Editing a nanobody against leucine–tRNA ligase

A helix-borne glutamate stood out at this site, cradled in the starting model by the nanobody's CDR1 and CDR2. It belongs to the target, a sequence from the leucine–tRNA ligase of a Gammaproteobacteria bacterium, possibly a single domain. All structures and effects on binding here were computed, not measured.

Target: MWNQLGNQNIIIDVEWPEADESLLEKKSIEIAIQINGKLRGQITVDSNLPQIEIEKIAKEQENIRKYIEGKDTKKIIYIDKKLLNFVI

Starting nanobody: EVQLVESGGGQVETGGSLRLSCQASGSFSRIILNAWFRQRPGKEREFVATIWTSDGDTTYGSSVKGRFTISRDNAKSTVYLQMNSLKPEDTAVYYCYAVTRSSNSWGQGTQVTVSS

The predicted pose of the binder on its target:
């Protein structure tokens, strides 16, 4: 099921030798953007950006900006790392 | 796409300073937010600082606020992180990060090591 480099390897669950390597890199996530509950776009950002920055990035997207420009946002619903809904 | 290359890392004593640079190429003018992240040994990557290109608004992680400053030089297509009053817990690989309206990009990282 695995392997490579060495046939002797293989460990059954792989291993990356240790789970520590799973802590390494950037984790880009795709966040769906809704306006009044309707999907209007998506953004890809690092999962560890503060929520306020994610909201501002979403508002800069062209396909989102055209819906919210000139209007007050009544409520923002954020489902952690998955979905951002602007209620206008 | 934006390509990012960090430089300026190295070893420094506690209390010292370093300035990291992130040279951007490609679509520098399309960047809406620049940021620095770091990954300390054995830890998850964490946000360090952000700067918005439209108004220069900045945000810092609580552990670096008051010691680190993010800035941009548009003429050089470069983002900086000035790190002062460095501590051993600042030892990490530092990554430059950029967001456009359609994508995000990472540099490969530069190591900073703060010795006690």
């Amino acid at each position: 099921m695995w392997n490579q480099l060495g046939n002797q390897n293989i460990i059954i669950d792989v291993e990356w030798p240790e789970a520590d390597e799973s802590l390494l890199e950037k984790k880009s996530i795709e966040i769906a953007i809704q306006i009044n509950g309707k999907l209007r776009g998506q953004i890809t950002v690092d999962s560890n950006l503060p929520q306020i920055e994610i909201e501002k990035i979403a508002k800069e997207q062209e396909n989102i900006r055209k819906y919210i420009e000139g209007k007050d946002t009544k409520k923002i619903i954020y489902i952690d790392k998955k979905l951002l809904n602007f209620v206008i | 796409e934006v390509q990012l290359v960090e430089s300026g890392g190295g070893q420094v004593e506690t209390g010292g300073s370093l300035r990291l640079s992130c040279q951007a190429s490609g679509s520098f003018s399309r960047i809406i937010l620049n940021a620095w992240f770091r990954q300390r040994p054995g830890k998850e990557r964490e946000f360090v600082a952000t700067i918005w290109t439209s108004d220069g608004d900045t945000t810092y992680g609580s552990s670096v606020k008051g010691r680190f400053t993010i800035s941009r030089d548009n003429a050089k297509s470069t983002v900086y992180l000035q790190m002062n009053s460095l501590k051993p817990e600042d030892t990490a690989v530092y990554y430059c990060y950029a967001v456009t309206r359609s994508s995000n990009s990472w540099g490969q990282g530069t190591q900073v090591t703060v010795s006690s």

Numbering is sequential along each chain. The glutamate, target E53, shares its helix with I52, K56, I57 and E60, while the nanobody's framework and CDR3 reached the target strand and loop from T44 to P50. Each candidate was compared with the template, the best design up to then.

1. L33M+Y97F+T100S changed a CDR1 leucine resting on target E53, a CDR3 tyrosine that hydrogen-bonded to the target D46 backbone and lay against D46 and L49, and a threonine grazing target Q61. Predicted affinity decreased, and no reliable complex emerged. Phenylalanine lacks tyrosine's hydroxyl, a possible cost, but the edits cannot be separated.

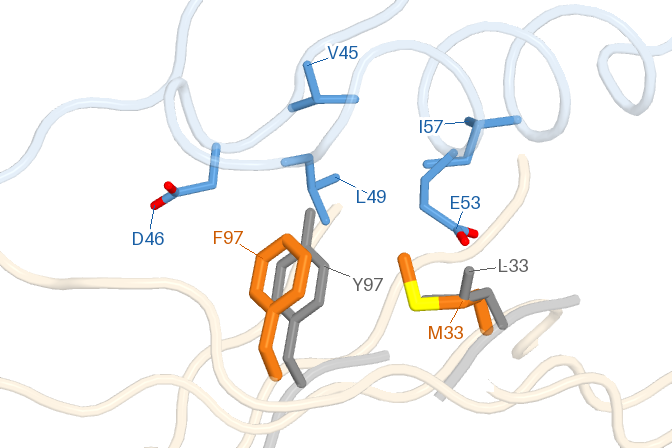
Y97F and L33M near target D46, L49 and E53, with old side chains gray, new ones orange and target residues blue. These views use one predicted model apiece and draw its polar contacts as dashes; the description keeps to bonds found in a majority of the models.

2. T59R replaced a CDR2 threonine hydrogen-bonded to target E53. The candidate was predicted to bind more tightly and became the template. The arginine formed a salt bridge with E53 and leaned on target I52, while binder W52 gained contact with target E60. Pairing with the carboxylate probably outweighed the like charge of nearby target K56.

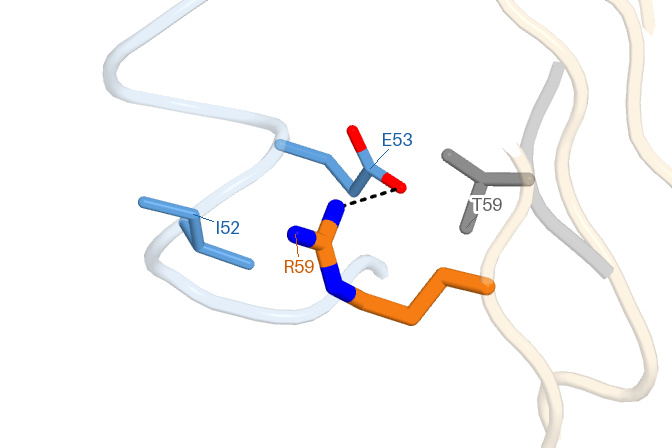
T59R beside target I52 and E53.

3. L33T+R59E+R101K altered the leucine, now only brushing the target, the arginine paired with target E53, and a CDR3 arginine bound to the side chain and backbone of target E60. Predicted affinity fell sharply, leaving no dependable pose. A glutamate facing E53 would plausibly be repelled, though the other edits may have contributed.

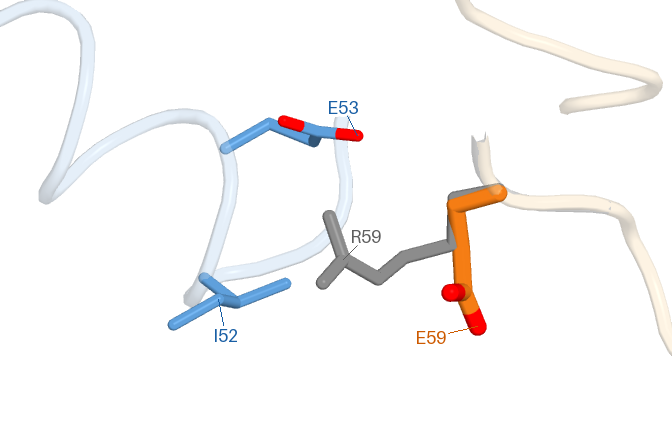
R59E, overlaid on the template's pose, with target I52 and E53.

4. D57Y+R59N+V99L exchanged the salt-bridge partners of target K56 and E53, along with a CDR3 valine touching target I57. Much weaker binding was predicted, and the nanobody could not be placed with confidence. Neutralizing both CDR2 charges may have removed what aligned the loop with the helix.

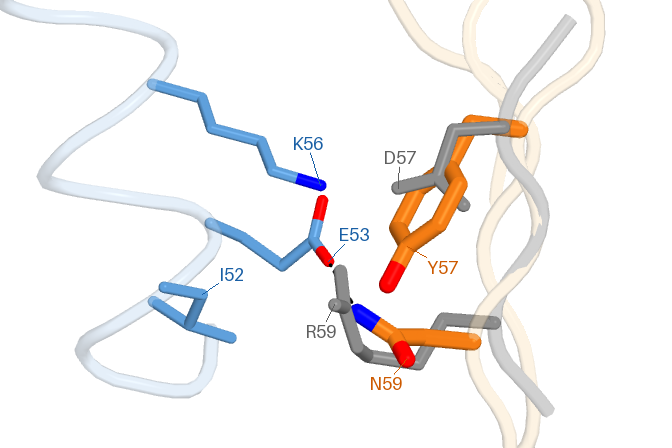
R59N and D57Y near target I52, E53 and K56.

5. L33N changed only the leucine that skimmed target L49, E53 and I57. Predicted affinity decreased steeply, with no trustworthy pose. Such light contacts hardly explain this; perhaps a polar amide sat poorly among the template's surrounding side chains.

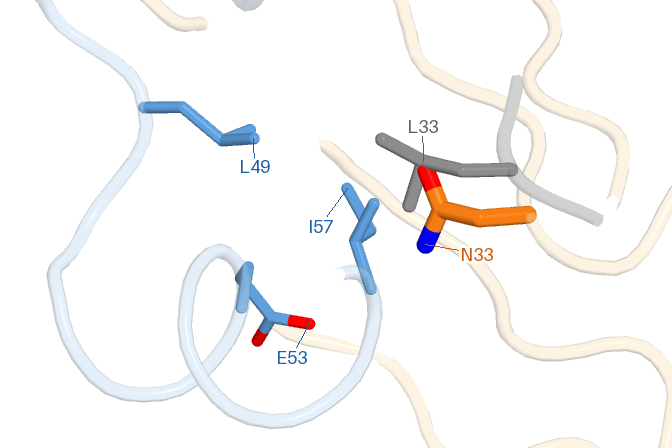
L33N with target L49, E53 and I57.

6. L33M+Y97I+R101S revisited that leucine, the tyrosine on the target D46 backbone and the arginine on target E60. This candidate was predicted to bind far more weakly and had no convincing placement. Isoleucine cannot make the tyrosine's hydrogen bond, nor serine the salt bridge, so either loss could have mattered.

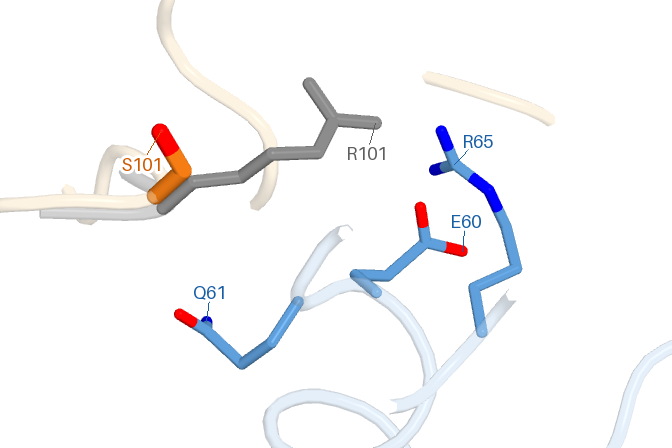
R101S near target E60, Q61 and R65.

7. L33N+W52Y+T100D changed the same leucine, a threonine without lasting target contact, and the CDR2 tryptophan that hydrogen-bonded to target E53 and covered K56, I57 and E60. Predicted affinity increased, and all three edits entered the template. The pose shifted: Y52 hydrogen-bonded to both the side chain and backbone of E53, N33 settled against target I57, and D100 found no steady partner. Binder S54 and D55 picked up target E60 and K56, respectively, while binder T50 let go of E53. Since L33N alone had fared badly, context evidently mattered; the smaller ring at 52 may have allowed the reseating.

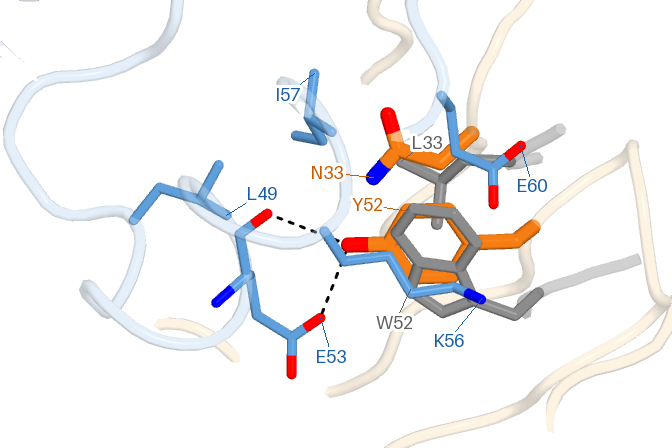
W52Y and L33N among target L49, E53, K56, I57 and E60.

8. D57S+Y97N+S103L replaced the aspartate paired with target K56, the tyrosine on target D46 and a CDR3 serine grazing target T44. A large drop in predicted affinity followed, without a credible pose. Giving up polar anchors on both helix and strand is a plausible cause.

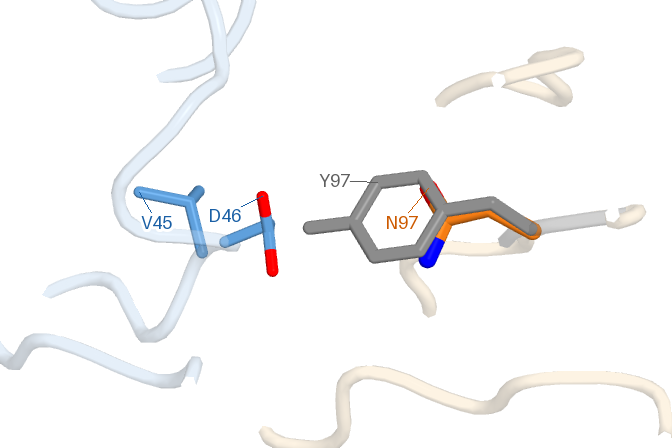
Y97N, superimposed on the template's pose, beside target V45 and D46.

9. N33Y enlarged the asparagine lying against target I57. Binding was predicted to be much weaker. The tyrosine kept that contact and hydrogen-bonded to target E53, and binder N104 and W106 gained hydrogen bonds to target D46. However, binder I32 left target I57, and framework F37 and R45 lost contacts with target N48. The bulky ring may have pushed the nanobody out of register, at a cost the new bonds did not repay.

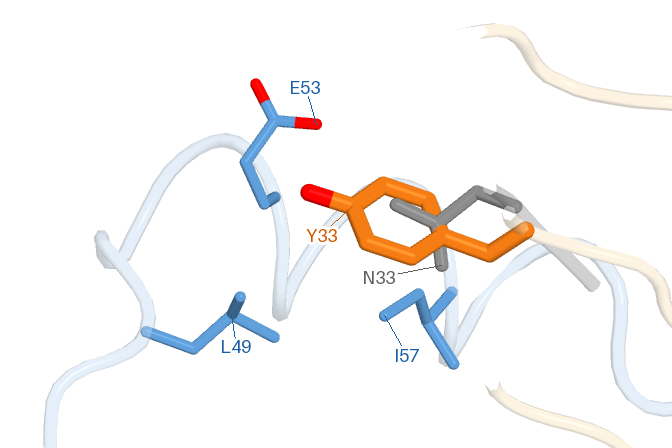
N33Y with target L49, E53 and I57.

10. R101N shortened an arginine that, in the shifted pose, merely brushed target Q61. Predicted affinity rose, and the edit was carried forward. N101 hydrogen-bonded through its backbone to Q61, bonded to the target E62 backbone and rested against E62, while binder I32 gained contact with Q61. A compact amide probably fitted this end of the helix better than a long, unpaired cation.

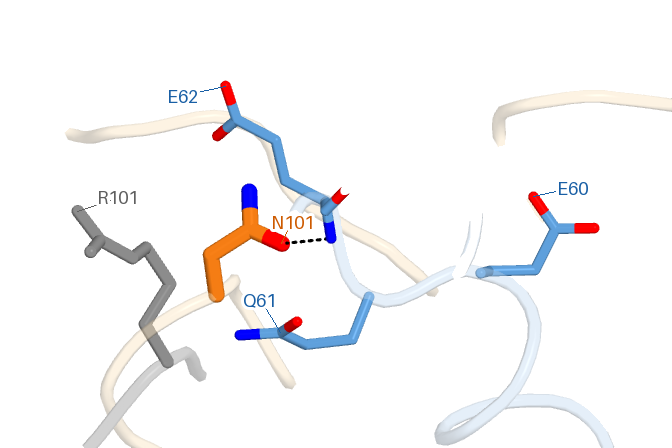
R101N beside target E60, Q61 and E62.

11. Y52F+R59T+N104E altered two partners of target E53 and a CDR3 asparagine that hydrogen-bonded to target S28 and lay on T44 and V45. The candidate was predicted to bind far more weakly, and no pose was well supported. Removing both the hydroxyl and the positive charge from E53 is a likely reason, although N104E was not tested separately.

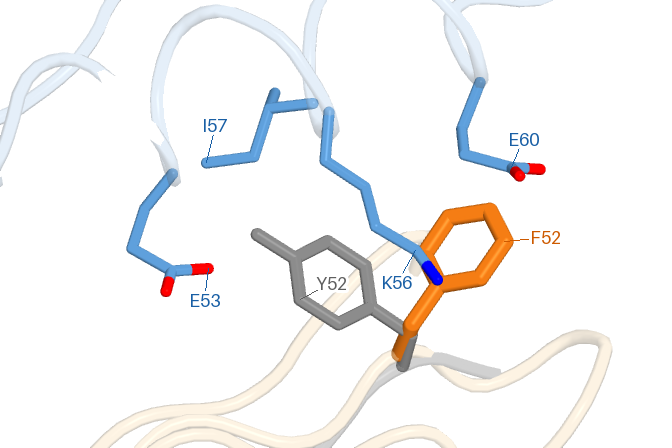
Y52F, laid onto the template's pose, with target E53, K56, I57 and E60.

12. N33F+Y52W+R59Y put large aromatics in place of the asparagine on target I57 and the tyrosine and arginine holding target E53. Predicted affinity dropped heavily, and the complex became uncertain. Crowding and the missing salt bridge could both have contributed; tryptophan had been accommodated earlier, but alongside L33.

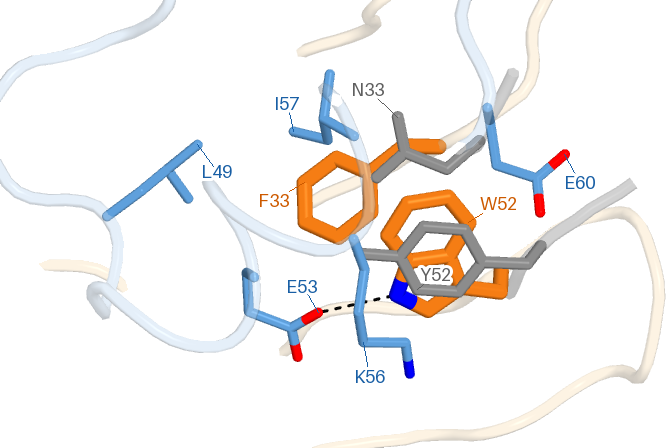
Y52W and N33F near target L49, E53, K56, I57 and E60.

13. Y97N, by itself, replaced the tyrosine that lay on target D46 and hydrogen-bonded to its backbone. The result was a large decrease in predicted affinity. The asparagine held no steady target contact, binder F37 lost target N48, and binder V99 lost target V45. Although polar, asparagine was apparently too short to reach the strand, and neighboring contacts loosened with it.

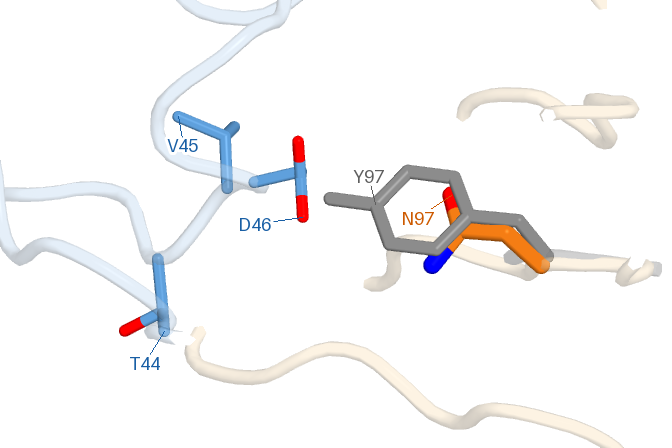
Y97N beside target T44, V45 and D46.

14. R59I removed the arginine that salt-bridged target E53 and rested on E53 and K56. Far weaker binding was predicted, with no reliable placement. Isoleucine offers neither charge nor a hydrogen-bond donor in its side chain, so this single edit suggests that hydrophobic contact could not replace the ion pair.

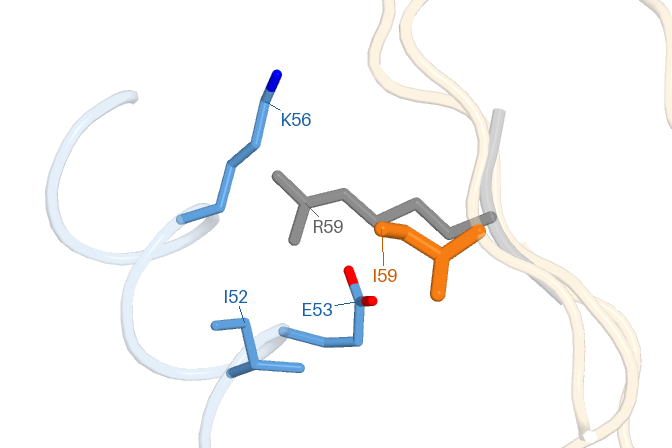
R59I, overlaid on the template's pose, with target I52, E53 and K56.

15. S102N changed a CDR3 serine with only a glancing contact to target T44. Predicted affinity was essentially unchanged, and the template stayed. The asparagine touched T44 just as lightly, consistent with a position at the rim of the interface.

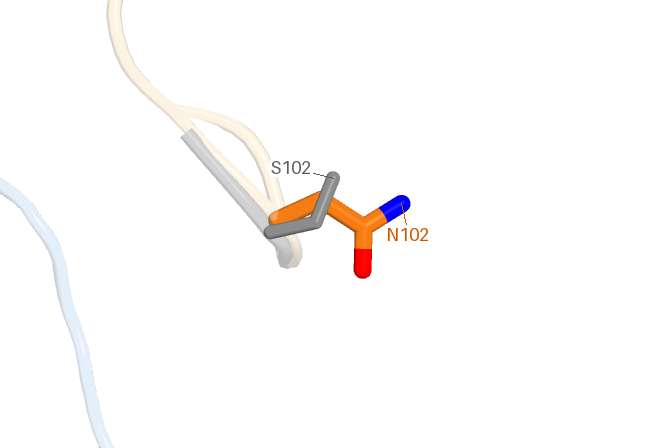
S102N, with no target residue close enough to draw.

16. Y52W+S54N+R59Y changed the tyrosine and arginine on target E53 and the serine hydrogen-bonded to target E60. Predicted affinity decreased greatly, and no confident complex formed. Loss of the R59 salt bridge could account for this, leaving the effects of the other edits unresolved.

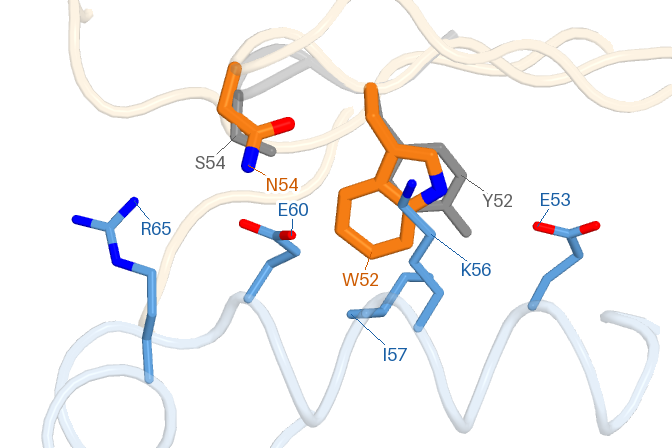
Y52W and S54N, placed on the template's pose, near target E53, K56, I57, E60 and R65.

The best design was candidate 10, carrying L33N+W52Y+T59R+T100D+R101N. It had a confidently modelled interface and was predicted to bind far more tightly than the starting nanobody.

Final nanobody: EVQLVESGGGQVETGGSLRLSCQASGSFSRIINNAWFRQRPGKEREFVATIYTSDGDTRYGSSVKGRFTISRDNAKSTVYLQMNSLKPEDTAVYYCYAVDNSSNSWGQGTQVTVSS

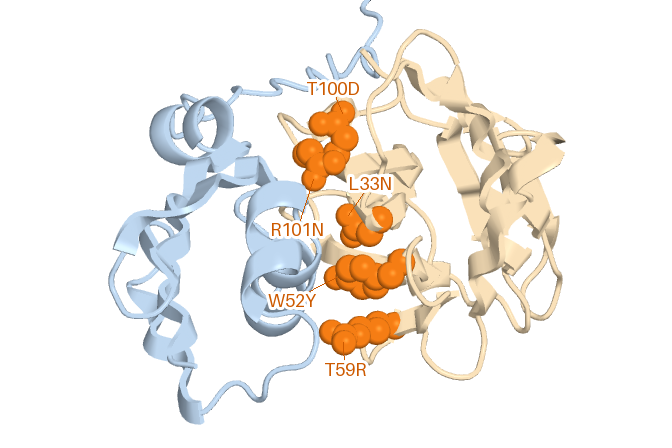
The final complex, with the target pale blue, the binder pale orange and side chains that differ from the start as orange spheres.

The predictions favor a binder that holds both the target's helix and its neighboring strand. Target E53 is best met by arginine at binder 59 and, in the final pose, tyrosine at 52. Target K56 pairs with aspartates at 55 and 57, E60 with serine at 54, and I57 with I32, N33 and V99, though most of these were never tested singly. A short amide at 101 suits target Q61 and E62. On the strand, tyrosine at 97 reaches the target D46 backbone, supported by N104 on target T44 and V45 and by the framework on N48 to P50. The predictions argue against losing the positive charge at 59, shortening 97, or putting an aromatic ring at 33, where asparagine was itself favored only together with W52Y+T100D.